# Fitting a helical minibinder to 7,8-dihydroneopterin aldolase

How does a helix grip a surface where oily side chains sit right beside charged ones? That was the problem posed by this site on bacterial 7,8-dihydroneopterin aldolase, where phenylalanine, leucine and proline lay among acids and bases. Covering a nonpolar group usually pays, but stripping water from a charge costs energy unless it finds a partner.

Here was the target: MSKITIADLEVFYCVGVSDEERAKPQRLLITVDMNFDFSSAAIADRITKTIDYFQVSQKLLDFGKERNWKLIERLASEISDMILSEFQPAAVNVQVKKFAIPQAAYVAVSLTKSRGGSGVVKRAGWGTQ

And here was the starting binder, 63 residues long: QSPEELLYFTRNQFEAFKIYYQSKLEAEKDPAKYKKLMKEYEERLAYYQRLLAELEAAAKASQ

This is the structural model for those sequences.
């Protein structure tokens, strides 16, 4: 299945376990992979046949307004829910990078959600019989 | 509405960007790391200022 990627989008969200950390914006890099069959858009050359990644980026830039989170896991989950709801890809993978450990290049969490609910999970051994 | 909203979001991100880097610069005690951080801040500050000027022009053109 084809996909659309927005890689390392810089955002400044209020995130952190302690109240002090969470009171100030933290630099994060967001990567979003949206699984979406855009074969129709590739043929028709029309924006209405695909997910407009410019619109997704604007939504992400606004996502932290008047909001905060303790955990980047929760943030990643809420971003994935928003993208599924508003842009309706078949699936979305969200990665959040945070620069919390000076000795590491970054810490990251990553998760995937699919349309059709959390109970729809890919299993090893897809049947081809 | 899109040009004006994009300008609004970018202004908010620019303010948060400045707060983040100013806090990191104030906390950094290692002169070599401070110099690298200051250079990064200055380069990205110039980028944000150019982007905002472009978005302000685009928002005026849409009126």
């Amino acid at each position: 299945m084809s996909k659309i990627t927005i890689a390392d989008l810089e955002v400044f969200y209020c995130v952190g376990v302690s109240d002090e950390e969470r009171a100030k914006p933290q630099r994060l890099l967001i990567t979003v992979d949206m699984n979406f069959d855009f074969s129709s858009a590739a043929i028709a050359d029309r924006i209405t046949k695909t997910i407009d990644y410019f619109q997704v980026s604007q939504k992400l830039l606004d996502f932290g307004k008047e909001r905060n989170w303790k955990l980047i896991e929760r943030l990643a989950s809420e971003i994935s829910d928003m993208i599924l709801s508003e842009f309706q890809p078949a699936a979305v993978n969200v990665q959040v990078k945070k620069f919390a450990i000076p000795q590491a290049a970054y810490v990251a969490v990553s998760l995937t959600k699919s349309r059709g609910g959390s109970g729809v999970v890919k299993r090893a051994g897809w049947g081809t019989q | 509405q899109s040009p004006e909203e994009l300008l609004y979001f970018t202004r908010n991100q620019f303010e948060a960007f400045k707060i983040y880097y100013q806090s990191k610069l104030e906390a950094e005690k290692d002169p070599a790391k401070y110099k690298k951080l200051m250079k990064e801040y200055e380069e990205r500050l110039a980028y944000y200022q150019r982007l905002l000027a472009e978005l302000e022009a685009a928002a005026k053109a849409s009126q």

None of these binders was made or tested, and all structures and outcomes were computed. We compared each variant with its parent, the best design up to that point.

## 1. F9Y

Binding after F9Y was predicted to be about unchanged, so the parent stayed. Binder F9, on the first helix, had rested against target D62. Tyrosine added only a hydroxyl, but the variant could not be placed reliably enough to say where that group went.

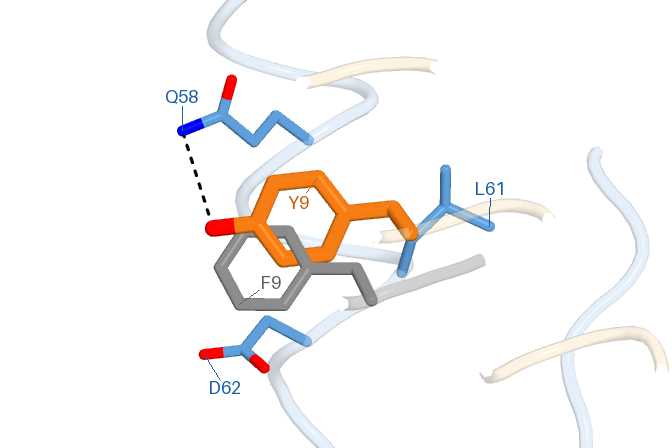
F9Y beside target Q58, L61 and D62, with the old side chain gray, the new one orange and target residues blue. The close-ups each come from a single predicted structure, whose polar contacts are dashed; the text counts only contacts that most of the models share.

## 2. A16D and R44A

A16D and R44A, placed in the parent, shifted predicted binding unfavorably and were dropped. Binder A16 had nestled against target F12 and P25, while R44, on the binder's second helix, formed a salt bridge with target E10. The new pose was uncertain. Putting a charge on a nonpolar patch or removing the bridge could each have been responsible.

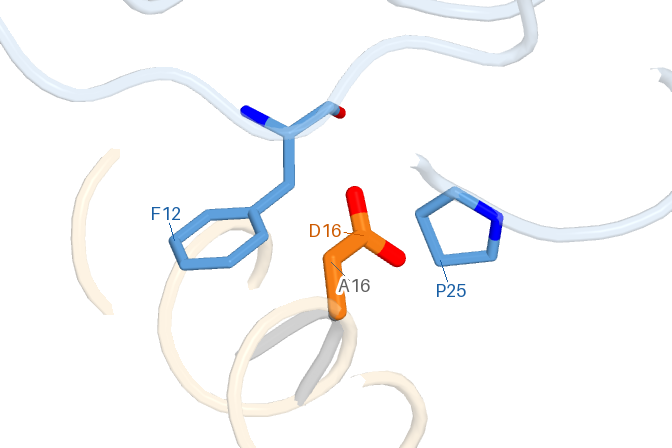
A16D, laid onto the parent's pose, with target F12 and P25.

## 3. F9W and R44Q

Checked in silico, F9W with R44Q looked like a downgrade, and neither was kept. The binder now had a bulkier ring where it had met target D62, and a neutral amide where it had paired with target E10. With no trustworthy pose, we could not tell which mattered.

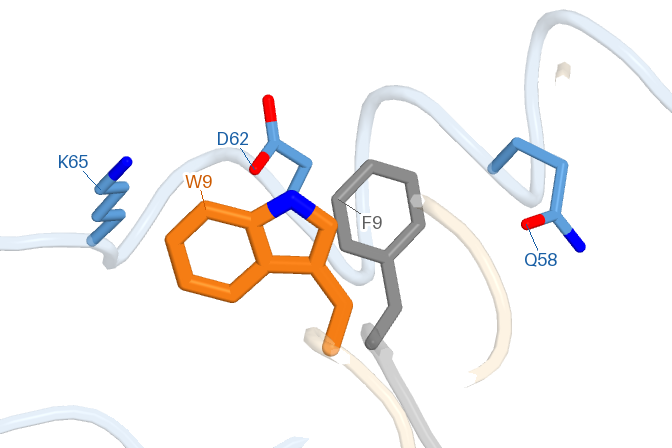
F9W with target Q58, D62 and K65.

## 4. F9I

Predicted binding improved after F9I, and this variant became the parent. Where the binder's phenylalanine had touched target D62, isoleucine lay against both L61 and D62. A branched aliphatic side chain probably fitted beside that leucine better than the aromatic rings did.

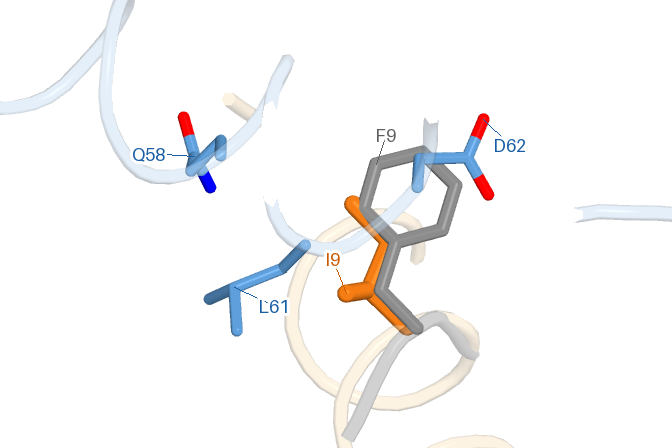
F9I with target Q58, L61 and D62.

## 5. Y20E and Y48F

Y20E and Y48F, introduced together, shifted modelled binding sharply for the worse and were discarded. Binder Y20 had spread across target F12, Q26 and R27, whereas binder Y48 only grazed target E10 and F12. That made position 20 the likelier culprit, although the pair could not prove it and gave no dependable pose.

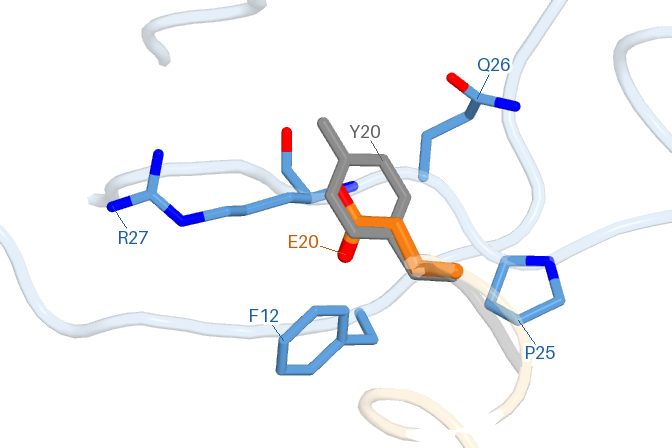
Y20E, laid onto the parent's pose, with target F12, P25, Q26 and R27.

## 6. K33R

In the calculation, K33R looked like an upgrade, and it was carried forward. Binder K33, on the second helix, had no lasting partner, but arginine reached target P102, perhaps helped by its length and flat end group. Elsewhere, binder Y21 met target R27, and binder R44 no longer sat near that like charge, while binder Y8 stopped packing against target K65. The benefit may therefore have been partly indirect.

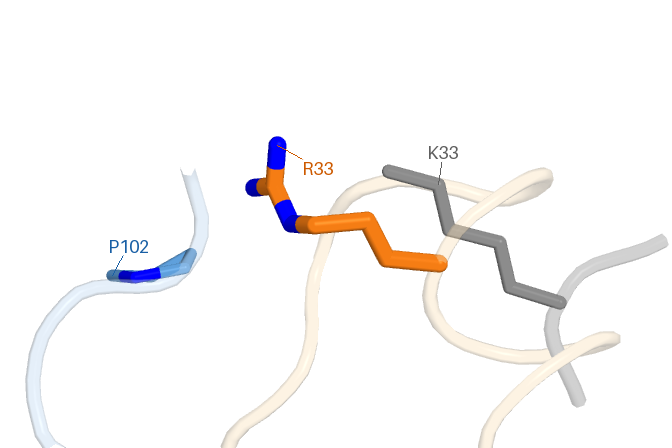
K33R with target P102.

## 7. Q1E and Q13R

Predicted binding was reduced after Q1E and Q13R, so the parent stood. The binder's first residue moved from target F54 to Q58. At binder position 13, arginine kept the hydrogen bond to the backbone of target E10 but leaned on L61 instead of F12. Binder R44 also came close to target R27 again. Repulsion or altered packing could explain the loss, and neither substitution could be blamed alone.

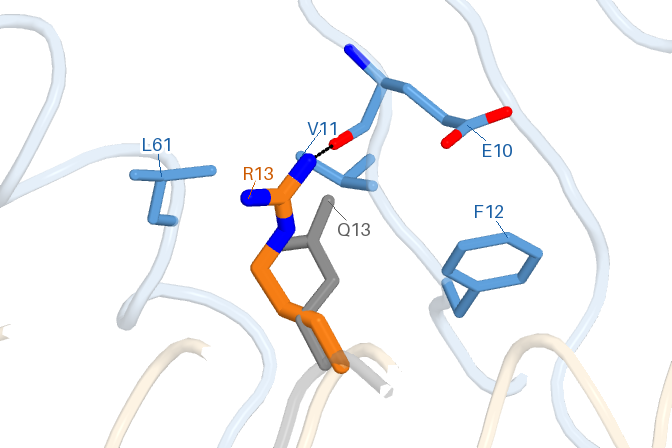
Q13R with target E10, V11, F12 and L61.

## 8. F17M

F17M, placed in the parent, shifted computed binding favorably and was kept. Both side chains, projecting from the binder's first helix, lay against target F12, and binder Y8 actually lost its hydrogen bond to target K65. Flexible methionine may have followed the target's ring more comfortably, but the contacts did not explain the gain.

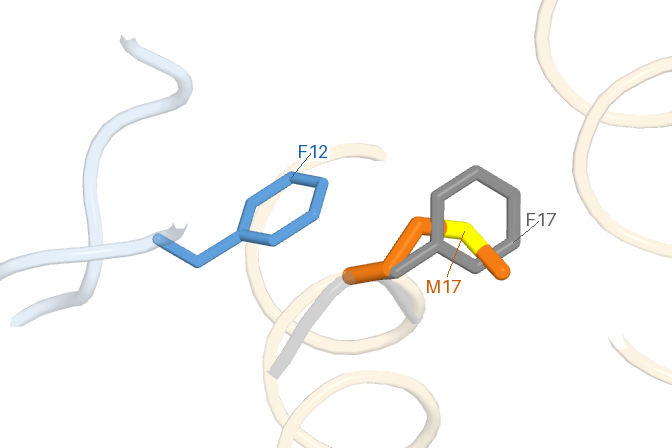
F17M with target F12.

## 9. L6Q and Y34R

Checked computationally, L6Q with Y34R looked like a step up, and both entered the parent. Binder position 6 switched from target Q58 to F54, whose ring could suit a flat amide. Binder position 34 had no stable contact before or after.

The rest of the interface adjusted too. Binder Y8 settled against target K65, binder Y21 reached target F12, and binder Q13 moved its hydrogen bond along the target backbone from E10 to F12. Meanwhile, binder A16 left target F12, and binder Y48 lost a hydrogen bond to target E10. We could credit only the pair.

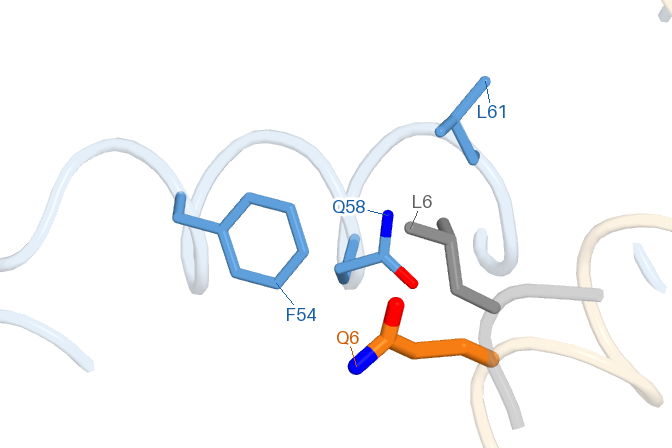
L6Q with target F54, Q58 and L61.

## 10. Y20T

Binding after Y20T was predicted to fall, and the tyrosine stayed. Threonine still touched target F12 and Q26, and even hydrogen-bonded to the backbone of P25, but it no longer reached R27. Binder Q13 and Y21 also lost their links to target F12. Apparently the new hydrogen bond could not replace a broad ring.

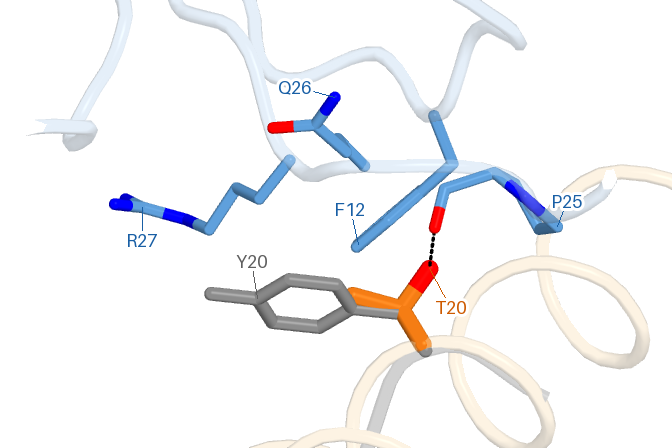
Y20T with target F12, P25, Q26 and R27.

## 11. Y20E

Y20E, placed alone in the parent, caused a large unfavorable shift in predicted binding and was rejected. You might have expected glutamate to pair with target R27, but no convincing pose emerged. The likely cost was trading the ring that covered target F12 for a charge that prefers water. This substitution could thus have accounted for the loss in variant 5 without Y48F.

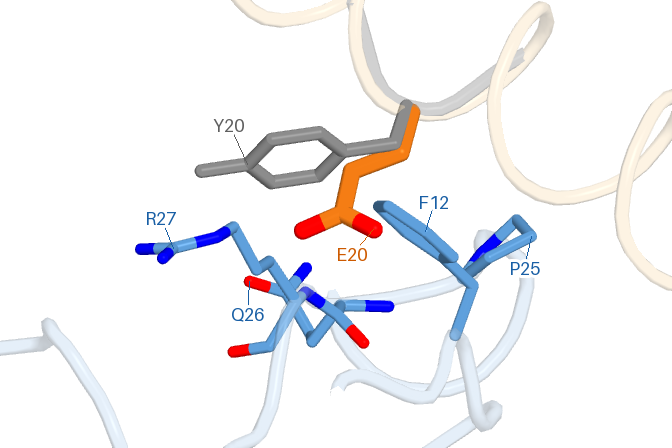
Y20E, overlaid on the parent's pose, with target F12, P25, Q26 and R27.

## 12. Q1M and Y47R

In silico, Q1M with Y47R looked like an upgrade, and both were retained. Methionine at the binder's tip rested on target Q58, as glutamine had. On the second helix, binder Y47 had lacked a steady partner, while arginine just brushed target E10. Better nonpolar packing or attraction to that acid might have helped, but neither substitution was examined alone.

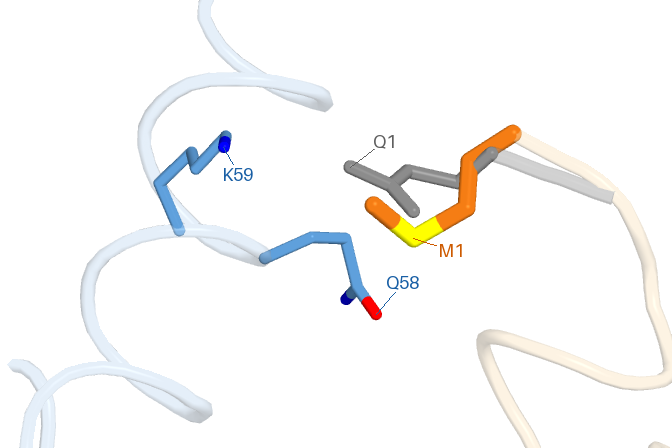
Q1M with target Q58 and K59.

## 13. Y20F

Modelled binding after Y20F was essentially unchanged, and the parent kept its tyrosine. Phenylalanine covered the same target residues, F12, Q26 and R27. Set beside threonine and glutamate, this suggested that the ring did the work and the hydroxyl was dispensable.

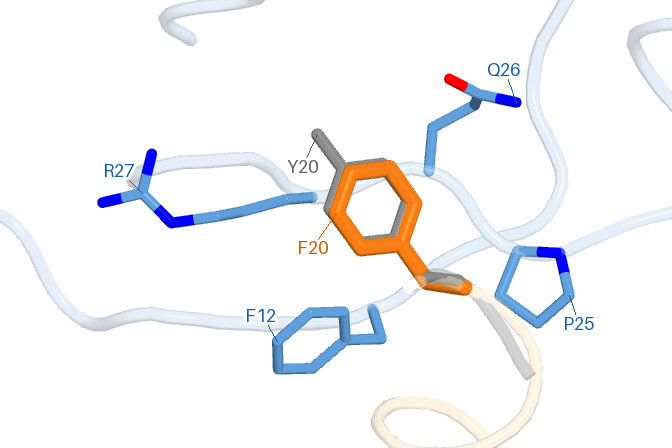
Y20F with target F12, P25, Q26 and R27.

## 14. S23D and S62Q

S23D and S62Q, added to the parent, left predicted binding about where it was and were not adopted. Binder S23 had only skimmed target K24, whereas aspartate packed against it and formed a salt bridge. Binder position 62 stayed unengaged, and binder Y8 lost its hydrogen bond to target K65, which had reappeared in the parent. Perhaps these changes cancelled, or water competed too well for the new charge pair.

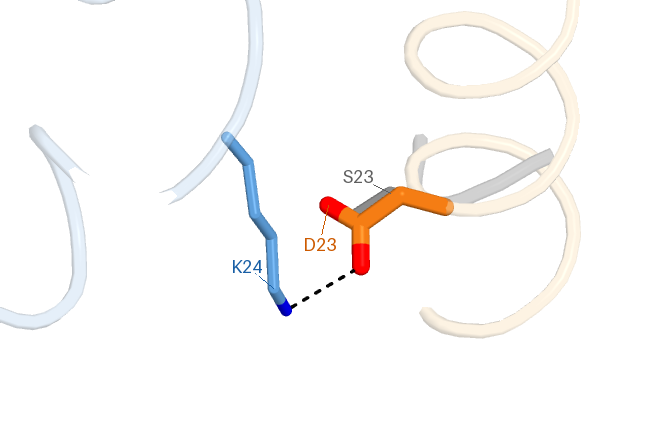
S23D with target K24.

## 15. Q13F and Y20M

When modelled, Q13F with Y20M looked like a major downgrade, and the parent remained. At binder position 13, phenylalanine touched target F12 and L61 but could not supply glutamine's hydrogen bond to the F12 backbone. Binder M20 kept the tyrosine's partners and added target P25. Binder S23 even gained packing with target K24, and binder Y48 a hydrogen bond to target E10.

So why the predicted loss? Plausibly the backbone bond, the ring at position 20, or both were worth more than the additions.

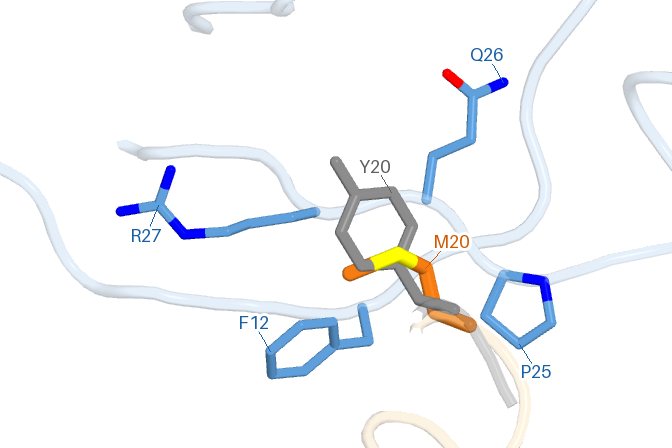
Y20M with target F12, P25, Q26 and R27.

## 16. Y8K

Binding after Y8K was predicted to be much the same, so the substitution was set aside. Binder Y8, on the first helix, had packed against and hydrogen-bonded to target K65, while lysine found no lasting partner. That interaction apparently contributed little.

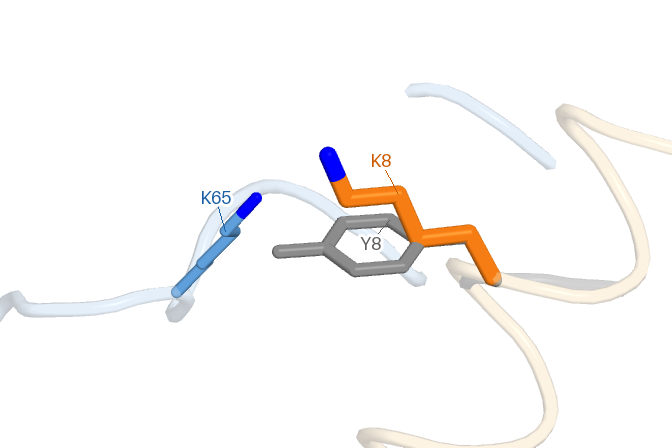
Y8K with target K65.

## 17. Y48D

Y48D, placed in the parent, left computed binding roughly where it was and was not carried forward. Binder Y48 had made only glancing contact with target F12, and aspartate made no steady contact at all. Exchanging a ring for an acid was presumably tolerated here because the ring had covered so little.

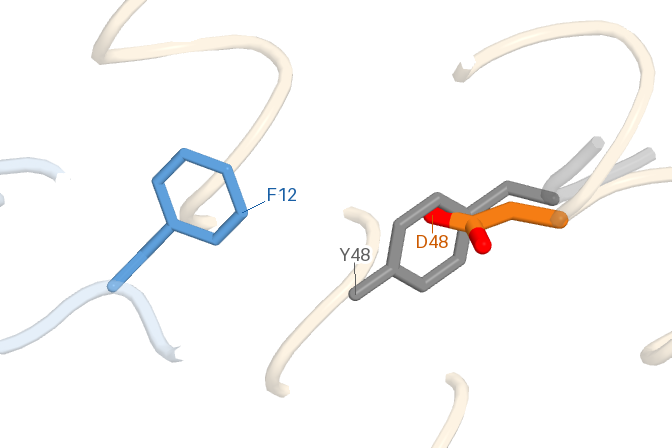
Y48D with target F12.

## What this target asked of a binder

The best design overall was variant 12, carrying Q1M, L6Q, F9I, F17M, K33R, Y34R and Y47R. Its predicted binding was far better than the starting design's, and its interface was modelled with confidence.

Its sequence was: MSPEEQLYITRNQFEAMKIYYQSKLEAEKDPARRKKLMKEYEERLARYQRLLAELEAAAKASQ

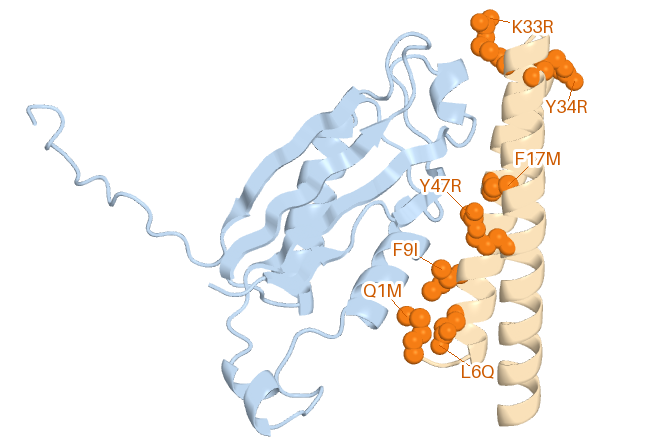
The final complex, with the target pale blue, the binder pale orange and side chains that differ from the start as orange spheres.

The predictions favored an interface carried by the binder's first helix and centered on target F12. The clearest preference was an aromatic ring at binder position 20, tyrosine or phenylalanine, spanning target F12, Q26 and R27. They also favored methionine at binder position 17, joining binder Y21 against target F12, and isoleucine at binder position 9, against target L61 and D62. Arginine was preferred at binder position 33, although its contact with target P102 did not persist in the final model.

Paired substitutions gave softer guidance. They supported keeping binder Q13 to hydrogen-bond with the target backbone, a small binder A16 against target P25, and binder R44 opposite target E10. Binder M1 and Q6 met target Q58 and F54, respectively, but each arrived alongside another substitution.

Contacts with target K24 and K65 seemed to matter little. What the predictions most clearly advised against was giving up the ring at binder position 20, especially for an acid.